# Pairing a minibinder with the strands of a BsuPI domain

The binder covers a surface built around two β-strands of the target. One offers valine, leucine and histidine, and the other mixes aromatic side chains with glutamates and an arginine. The target is the intracellular proteinase inhibitor BsuPI domain-containing protein from Phycisphaerae bacterium, and the binder is a 65-residue miniprotein.

Target sequence: MKYAVCTLAIALAVVTGCERNVAHQRQVLAARAEDIRLTLSLSTTALAAGQDVHVIATAVNNTRRPLEITASTSALVIVRLWRQTPSGWTQVREYPETALQVLHPWTLAPGEQREFEWTLTVEPNWPPNEPLRMTAELNGHPARSAPVALRVTAATK

Starting binder: MKEYVAVQVYGTDLYIVLEWDVTRRPNGSVRIKPGPKLVTPEGVQYERAEAERLAAEFQAAADAQ

Here is the predicted structure of the unmutated complex.
Amino acid sequence: MKYAVCTLAIALAVVTGCERNVAHQRQVLAARAEDIRLTLSLSTTALAAGQDVHVIATAVNNTRRPLEITASTSALVIVRLWRQTPSGWTQVREYPETALQVLHPWTLAPGEQREFEWTLTVEPNWPPNEPLRMTAELNGHPARSAPVALRVTAATK
Amino acid sequence: MKEYVAVQVYGTDLYIVLEWDVTRRPNGSVRIKPGPKLVTPEGVQYERAEAERLAAEFQAAADAQ
Repeated sequence: MKYAVCTLAIALAVVTGCERNVAHQRQVLAARAEDIRLTLSLSTTALAAGQDVHVIATAVNNTRRPLEITASTSALVIVRLWRQTPSGWTQVREYPETALQVLHPWTLAPGEQREFEWTLTVEPNWPPNEPLRMTAELNGHPARSAPVALRVTAATK
Repeated sequence: MKEYVAVQVYGTDLYIVLEWDVTRRPNGSVRIKPGPKLVTPEGVQYERAEAERLAAEFQAAADAQ
């Protein structure tokens, strides 16, 4: 009885799988920012031109259900660098700088933590001697990190 | 550790295989380097079942190392 029921349930699940794929996509589109805690950590916030900085974006599923996320590129997490302007904050850089054009699903189990780790080099177009902010965001989910303040000193001889 | 996944090319029903550099820590957390590598040939895309088979072959070869 138990094993025969499992066999029939598998066959029925295949038929309903297409309908659940549509429902799954609607659930992803209705995703809530607070369901995932996204935090951003830098090895240092006082940087010099040409210096490497270790950057970690950490995503934690704050719910009791698995969360399915589909990125629209191979960049599952996007890190942005901002400079202050009179009108607010303007993006200077985006990491990764390039990404493959794919649909990339992934899943966070309840309470699961996933870390995304870069080593970024302070490039010449990182504005020196002014306030900067770095943020992280998920591709395909509304979760956003709090900004991390940083500064870059100009290159020395 | 390398992990391989077949992913759909946006706007098509065809697939490619990506390689992720993943570290699984003793505390259960998973750390991922966020720049995956394309391991199928550039410009070549596969039906889903074939891409999944290739991903499994890449995975088996990597696990045997």

The structures are computed, and every change in binding is a prediction about the interface rather than a measurement.

At the start, the binder's first strand pairs with the target around Leu103, and its third strand pairs with the target's Glu115 and Glu117. Each candidate is made from, and compared with, the best design so far, called the template.

## Loops following the binder's strands

What does Y10K do in the loop after the first strand?

It outperforms the starting design in silico and becomes the template. Like tyrosine, Lys10 makes a backbone hydrogen bond to the target's Gln101 and lies against Gln101, Val102 and Leu103. It adds hydrogen bonds to Gln101 and to the backbone of Ser72. Lysine's hydrocarbon stem probably replaces the ring's packing while its amine reaches polar partners.

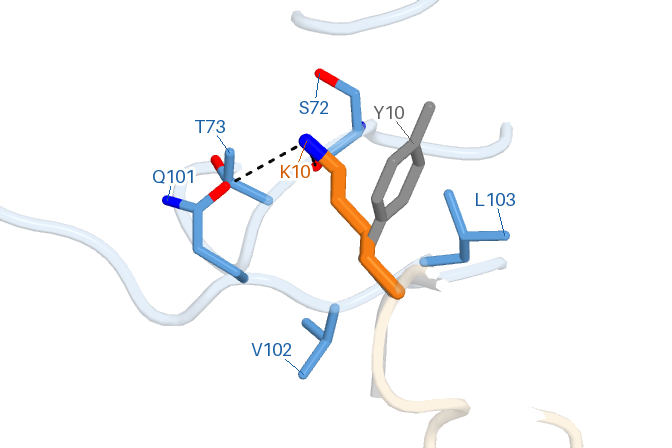
Y10K beside the target's Ser72 and Gln101 to Leu103, with the old side chain gray, the new one orange and target residues blue. The close-ups each come from a single predicted structure, whose polar contacts are dashed; some don't hold up in repeat predictions, and the text doesn't count them.

How does the pair of loop mutations P34N+Q45H fare?

It is predicted to be helpful, and both mutations enter the template. Pro34 rests on the target's Phe116, Glu117 and Trp118, whereas Asn34 forms a backbone hydrogen bond with Glu117. Asparagine has the backbone NH that proline lacks, which may extend the strand pairing. Position 45 has no lasting target contact before or after, but this candidate alone cannot divide the credit.

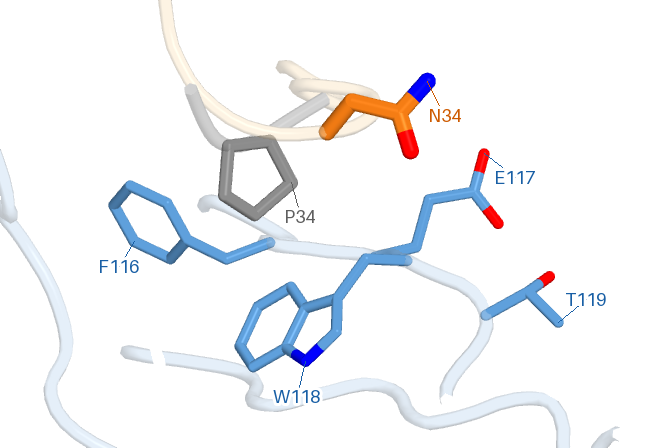
P34N with the target's Phe116, Glu117 and Trp118.

## The third strand and its neighbours

What follows from R31T in the third strand?

The mutation is predicted to be harmless, and the template stands. The binder's Arg31 forms salt bridges with the target's Glu115 and Glu117. Threonine gives these up but still touches both residues and hydrogen-bonds to Glu115. Exposed salt bridges often contribute little, since water competes for the charges.

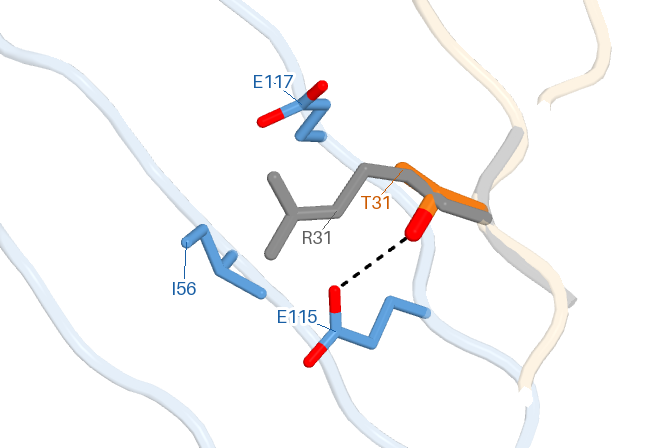
R31T near the target's Glu115 and Glu117.

What happens when V5I+I32Y enlarges side chains in the first and third strands?

The candidate ties with the template in silico and is set aside. Residue 5 only grazes the target's His104 in either form. Tyr32 preserves isoleucine's packing on Arg114 and Phe116 and its backbone bonds to Glu115 and Glu117, suggesting room for a ring. Nearby contacts are traded: the binder's Trp20, for example, gains Phe116 but loses its hydrogen bond to His104.

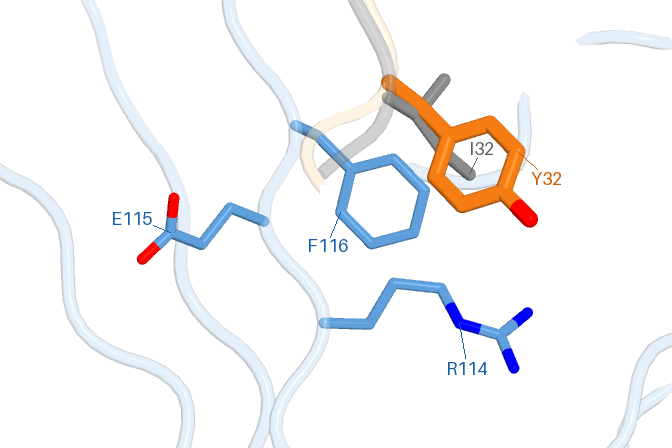
I32Y beside the target's Arg114, Glu115 and Phe116.

How does an aromatic ring fare at position 31, in R31F?

It too is predicted to be harmless, and is not adopted. Phenylalanine lies across the target's Glu115 and Glu117 with no salt bridges. Covering the glutamates' stems appears to be enough here.

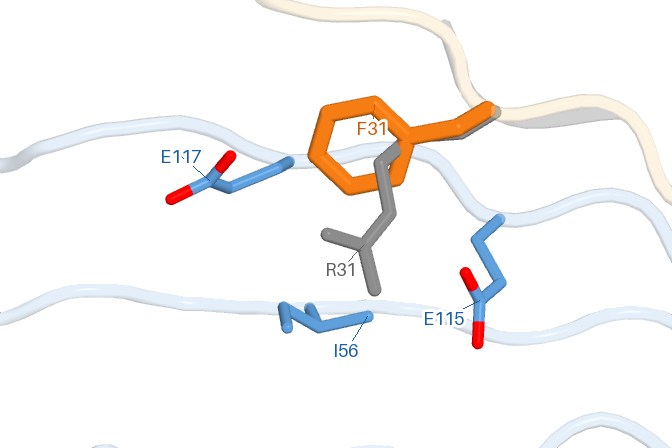
R31F near the target's Glu115 and Glu117.

What is the effect of I16Y in the second strand?

This candidate underperforms in silico and is dropped. Isoleucine and tyrosine both touch the target's Val102, but with tyrosine the binder's Trp20 loses its hydrogen bond to His104. The larger ring may shift how the binder sits on this small hydrophobic patch.

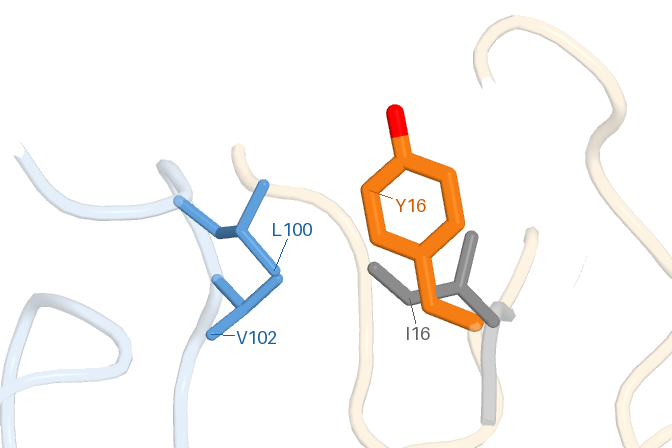
I16Y with the target's Leu100 and Val102.

What does I32R do in the third strand?

It is predicted to be harmful, so Ile32 stays. Arginine keeps the backbone pairing and the contact with the target's Phe116, but it no longer nestles against Arg114 and instead brings a positive charge close to it. Repulsion is a likely cause.

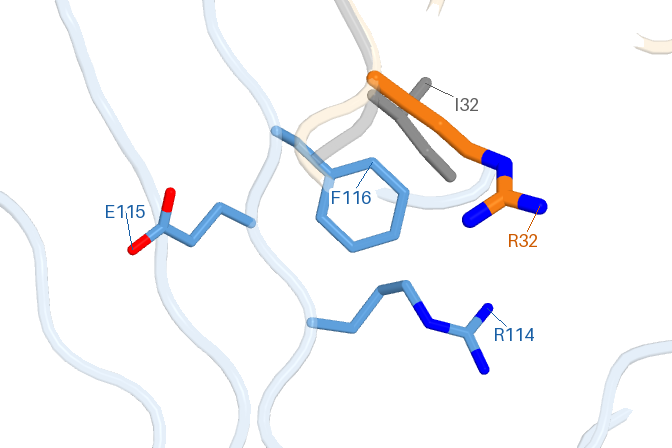
I32R beside the target's Arg114 and Phe116.

And arginine two positions earlier, in V30R?

The predicted effect is neutral, leaving the template unchanged. The binder's Arg30 also approaches the target's Arg114, and valine's backbone bond to Gln113 is lost. However, packing on Arg114 and the backbone bond to Glu115 survive, which may explain why the like charge is tolerated here.

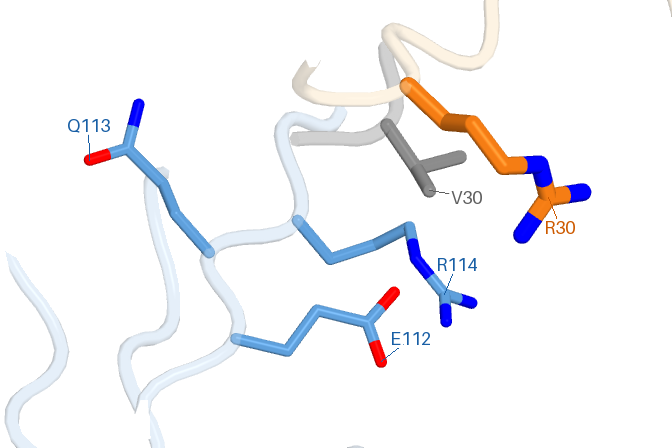
V30R near the target's Glu112, Gln113 and Arg114.

## An outlying loop and the strand faces

What comes of E47P, in a loop later in the binder chain?

It outperforms the template in silico and is carried forward. Neither glutamate nor proline holds a contact with the target, so the contacts do not explain the gain. Proline may stiffen the loop, though that is conjecture.

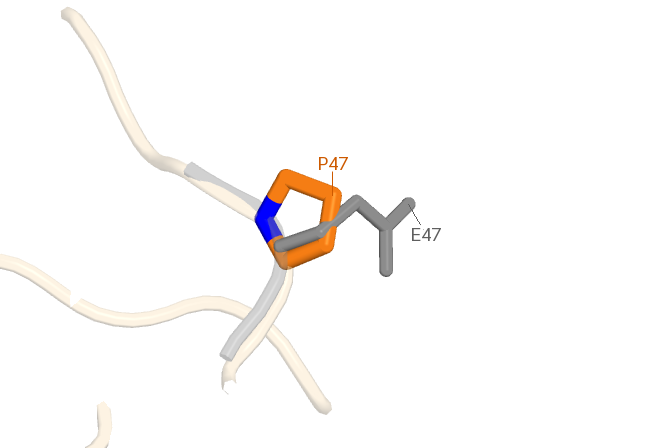
E47P, with no target residue close enough to be drawn.

How does W20G fare in the second strand?

It is predicted to be very harmful and is rejected. The binder's Trp20 leans on the target's Leu76 and His104 and hydrogen-bonds to the histidine. Glycine keeps none of this, and a new contact between the binder's Pro36 and His104 does not compensate. Losing the large indole probably leaves a gap, and glycine may also loosen the strand.

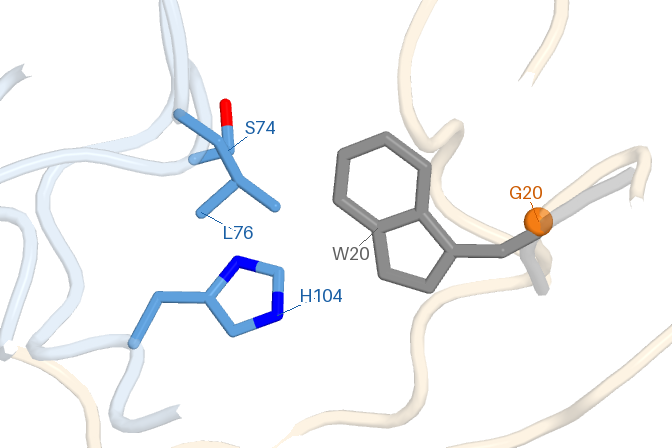
W20G with the target's Ser74, Leu76 and His104.

What does the exchange R31K change?

Predicted binding barely moves, and the template keeps arginine. Lysine still lies along the target's Glu115 and Glu117 but forms a salt bridge only with Glu117. As with threonine and phenylalanine, the exact charge pairing seems unimportant.

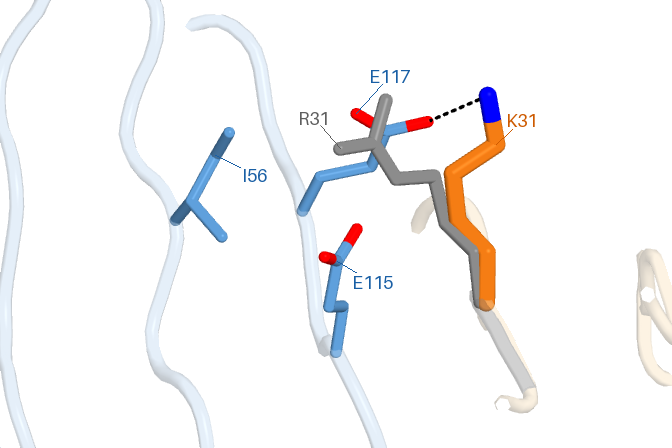
R31K near the target's Glu115 and Glu117.

What about L18I, which swaps one isomer for another in the second strand?

The candidate underperforms by a wide margin in silico and is discarded. The binder's Leu18 only brushes the target's Ser74, Leu100 and His104, and isoleucine brushes the last two. The hydrogen bond from the binder's Trp20 to His104 disappears, but V5I+I32Y loses it without penalty, so the contacts hardly explain so large a drop. Branching nearer the backbone may disturb the binder's own packing.

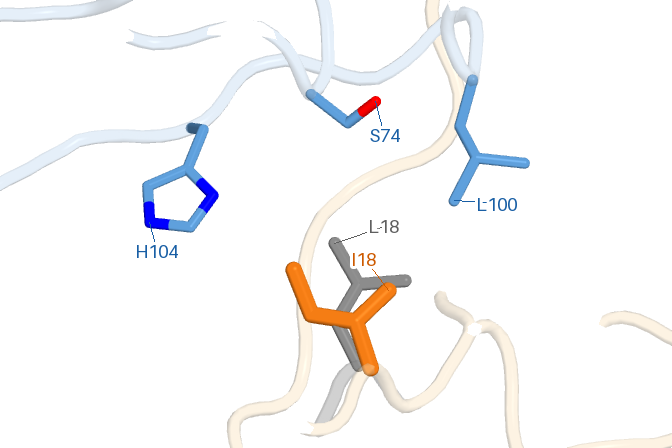
L18I with the target's Ser74, Leu100 and His104.

How does V9I+K10R behave at the end of the first strand?

The pair is predicted to be harmless, and neither mutation is kept. Residue 9 remains at the fringe of the target's Gln101 and Val102. Arg10 reproduces lysine's hydrogen bonds to Ser72 and Gln101, consistent with this spot suiting a long hydrogen-bond donor.

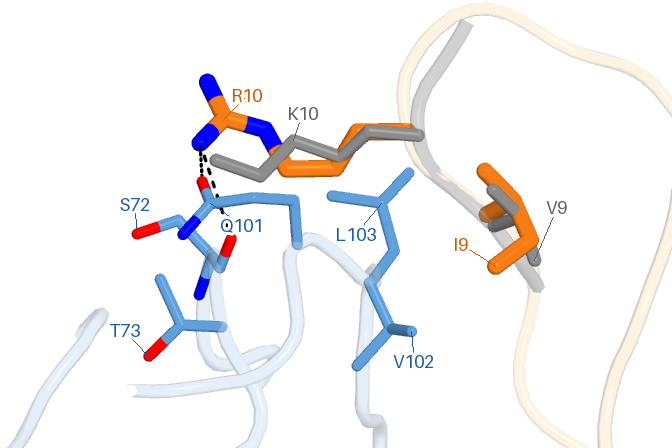
V9I+K10R beside the target's Ser72 and Gln101 to Leu103.

## Strand edges and their flanks

What results from R31L+I32P in the middle of the third strand?

The combination is predicted to be severely harmful and goes no further. Leu31 leaves the target's glutamates for Phe116, while Pro32 loses the backbone bonds to Glu115 and Glu117. The binder's Val30 also lets go of Gln113 and Arg114. Proline cannot donate a backbone hydrogen bond and is the likelier culprit, given the tolerance at position 31, but neither mutation is tested alone.

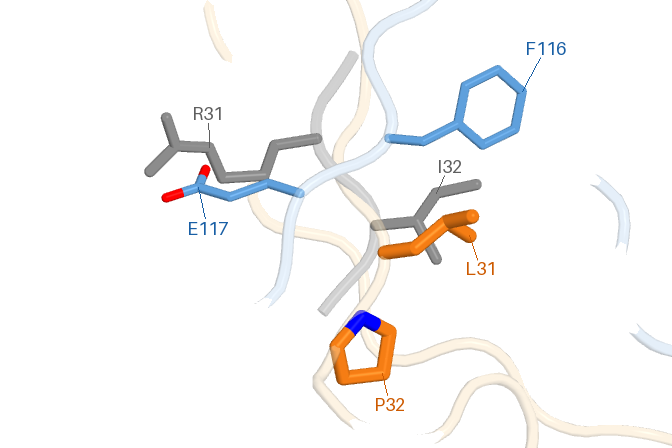
R31L+I32P near the target's Phe116 and Glu117, with the old binder laid onto the new pose.

What does V5N bring to the first strand?

It underperforms in silico, so valine remains. Where valine scarcely reaches the target's His104, Asn5 hydrogen-bonds to it, while the binder's Trp20 loses its own bond to that residue. One polar contact thus replaces another, and asparagine's weaker preference for strands may tip the balance.

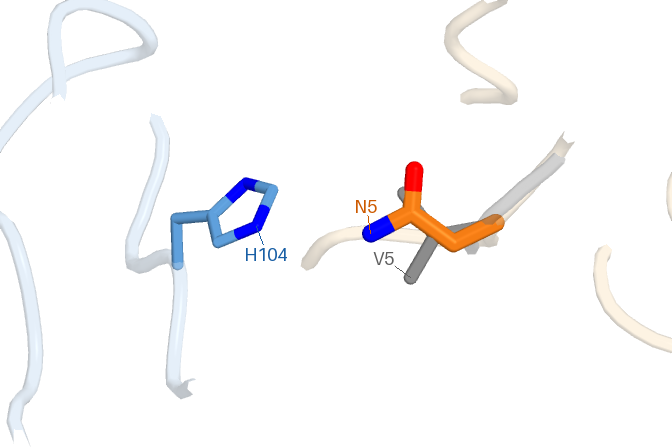
V5N beside the target's His104.

What happens when N34P restores the original loop residue?

The reversal is predicted to be harmful, and Asn34 is retained. Proline regains its contacts with the target's Phe116, Glu117 and Trp118 but forfeits the backbone bond to Glu117. Because the binder's His45 is still present, this isolates position 34 and suggests that the hydrogen bond is worth more than the packing.

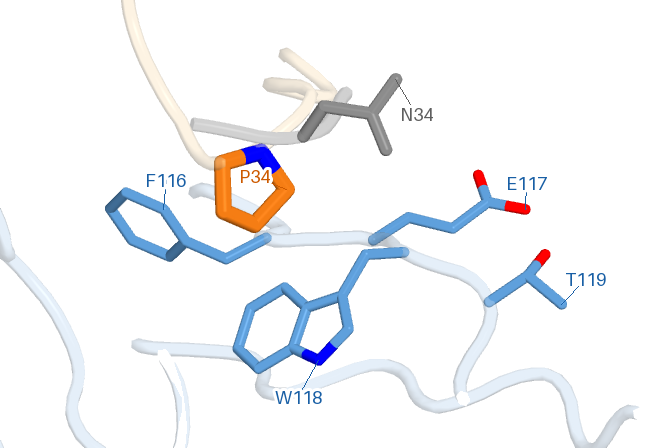
N34P with the target's Phe116, Glu117 and Trp118.

How does the charge reversal K33E in the third strand fare?

In silico it underperforms badly and is not taken up. The binder's Lys33 makes only glancing contact with the target's Glu117, but glutamate puts a negative charge beside that acid, and the binder's Trp20 loses its hydrogen bond to His104. Repulsion plausibly unsettles the pairing, so even a lightly touching position can matter.

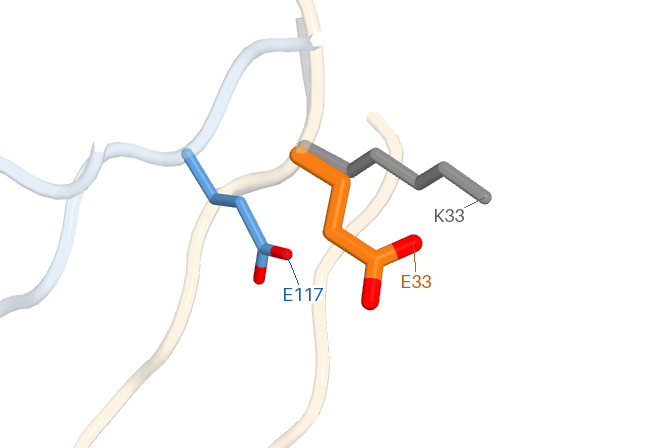
K33E beside the target's Glu117.

What does lysine do at position 32, in I32K?

It is predicted to be harmful, and the template is unchanged. The backbone bonds to the target's Glu115 and Glu117 persist, but isoleucine's packing on Arg114 and Phe116 is gone, and a positive charge sits near Arg114. Together with the arginine and tyrosine candidates, this points to a need for an uncharged side chain that covers both residues.

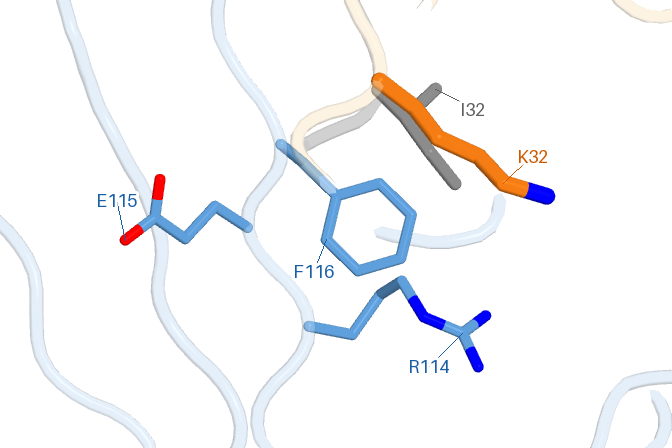
I32K beside the target's Arg114 and Phe116.

## The whole interface

The best design carries Y10K+P34N+Q45H+E47P. It far outperforms the starting binder in silico, and its interface is predicted with confidence.

Final binder: MKEYVAVQVKGTDLYIVLEWDVTRRPNGSVRIKNGPKLVTPEGVHYPRAEAERLAAEFQAAADAQ

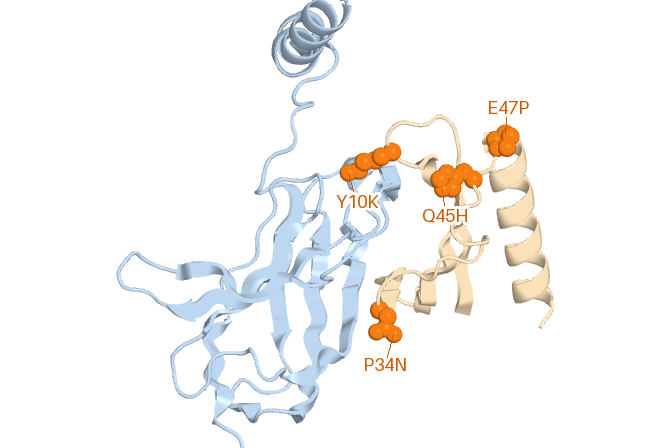
The final complex, with the target pale blue, the binder pale orange and the side chains that differ from the start as orange spheres.

The predictions favor a binder that pairs with both target strands. Binder residues 8 and 10 make backbone bonds to the target's Leu103 and Gln101, while residues 30, 32 and 34 follow Gln113, Glu115 and Glu117. Position 10 suits lysine, and apparently arginine, reaching the target's Ser72 and Gln101. Position 34 does better with asparagine than proline.

For packing, the predictions favor the binder's Trp20 against the target's Leu76 and His104, a compact Ile16 on Val102, and an uncharged, hydrophobic residue 32 over Arg114 and Phe116. The binder's Val5, Leu18 and Lys33 are worth keeping despite their light contacts, as is Pro47, which has none. Position 31 accepts varied chemistry, and position 30 tolerates arginine.

The changes to avoid, by these predictions, are a positive charge at binder position 32, a negative charge at 33, glycine at 20, isoleucine at 18, tyrosine at 16, asparagine at 5, and proline wherever the backbone must donate a hydrogen bond to the target.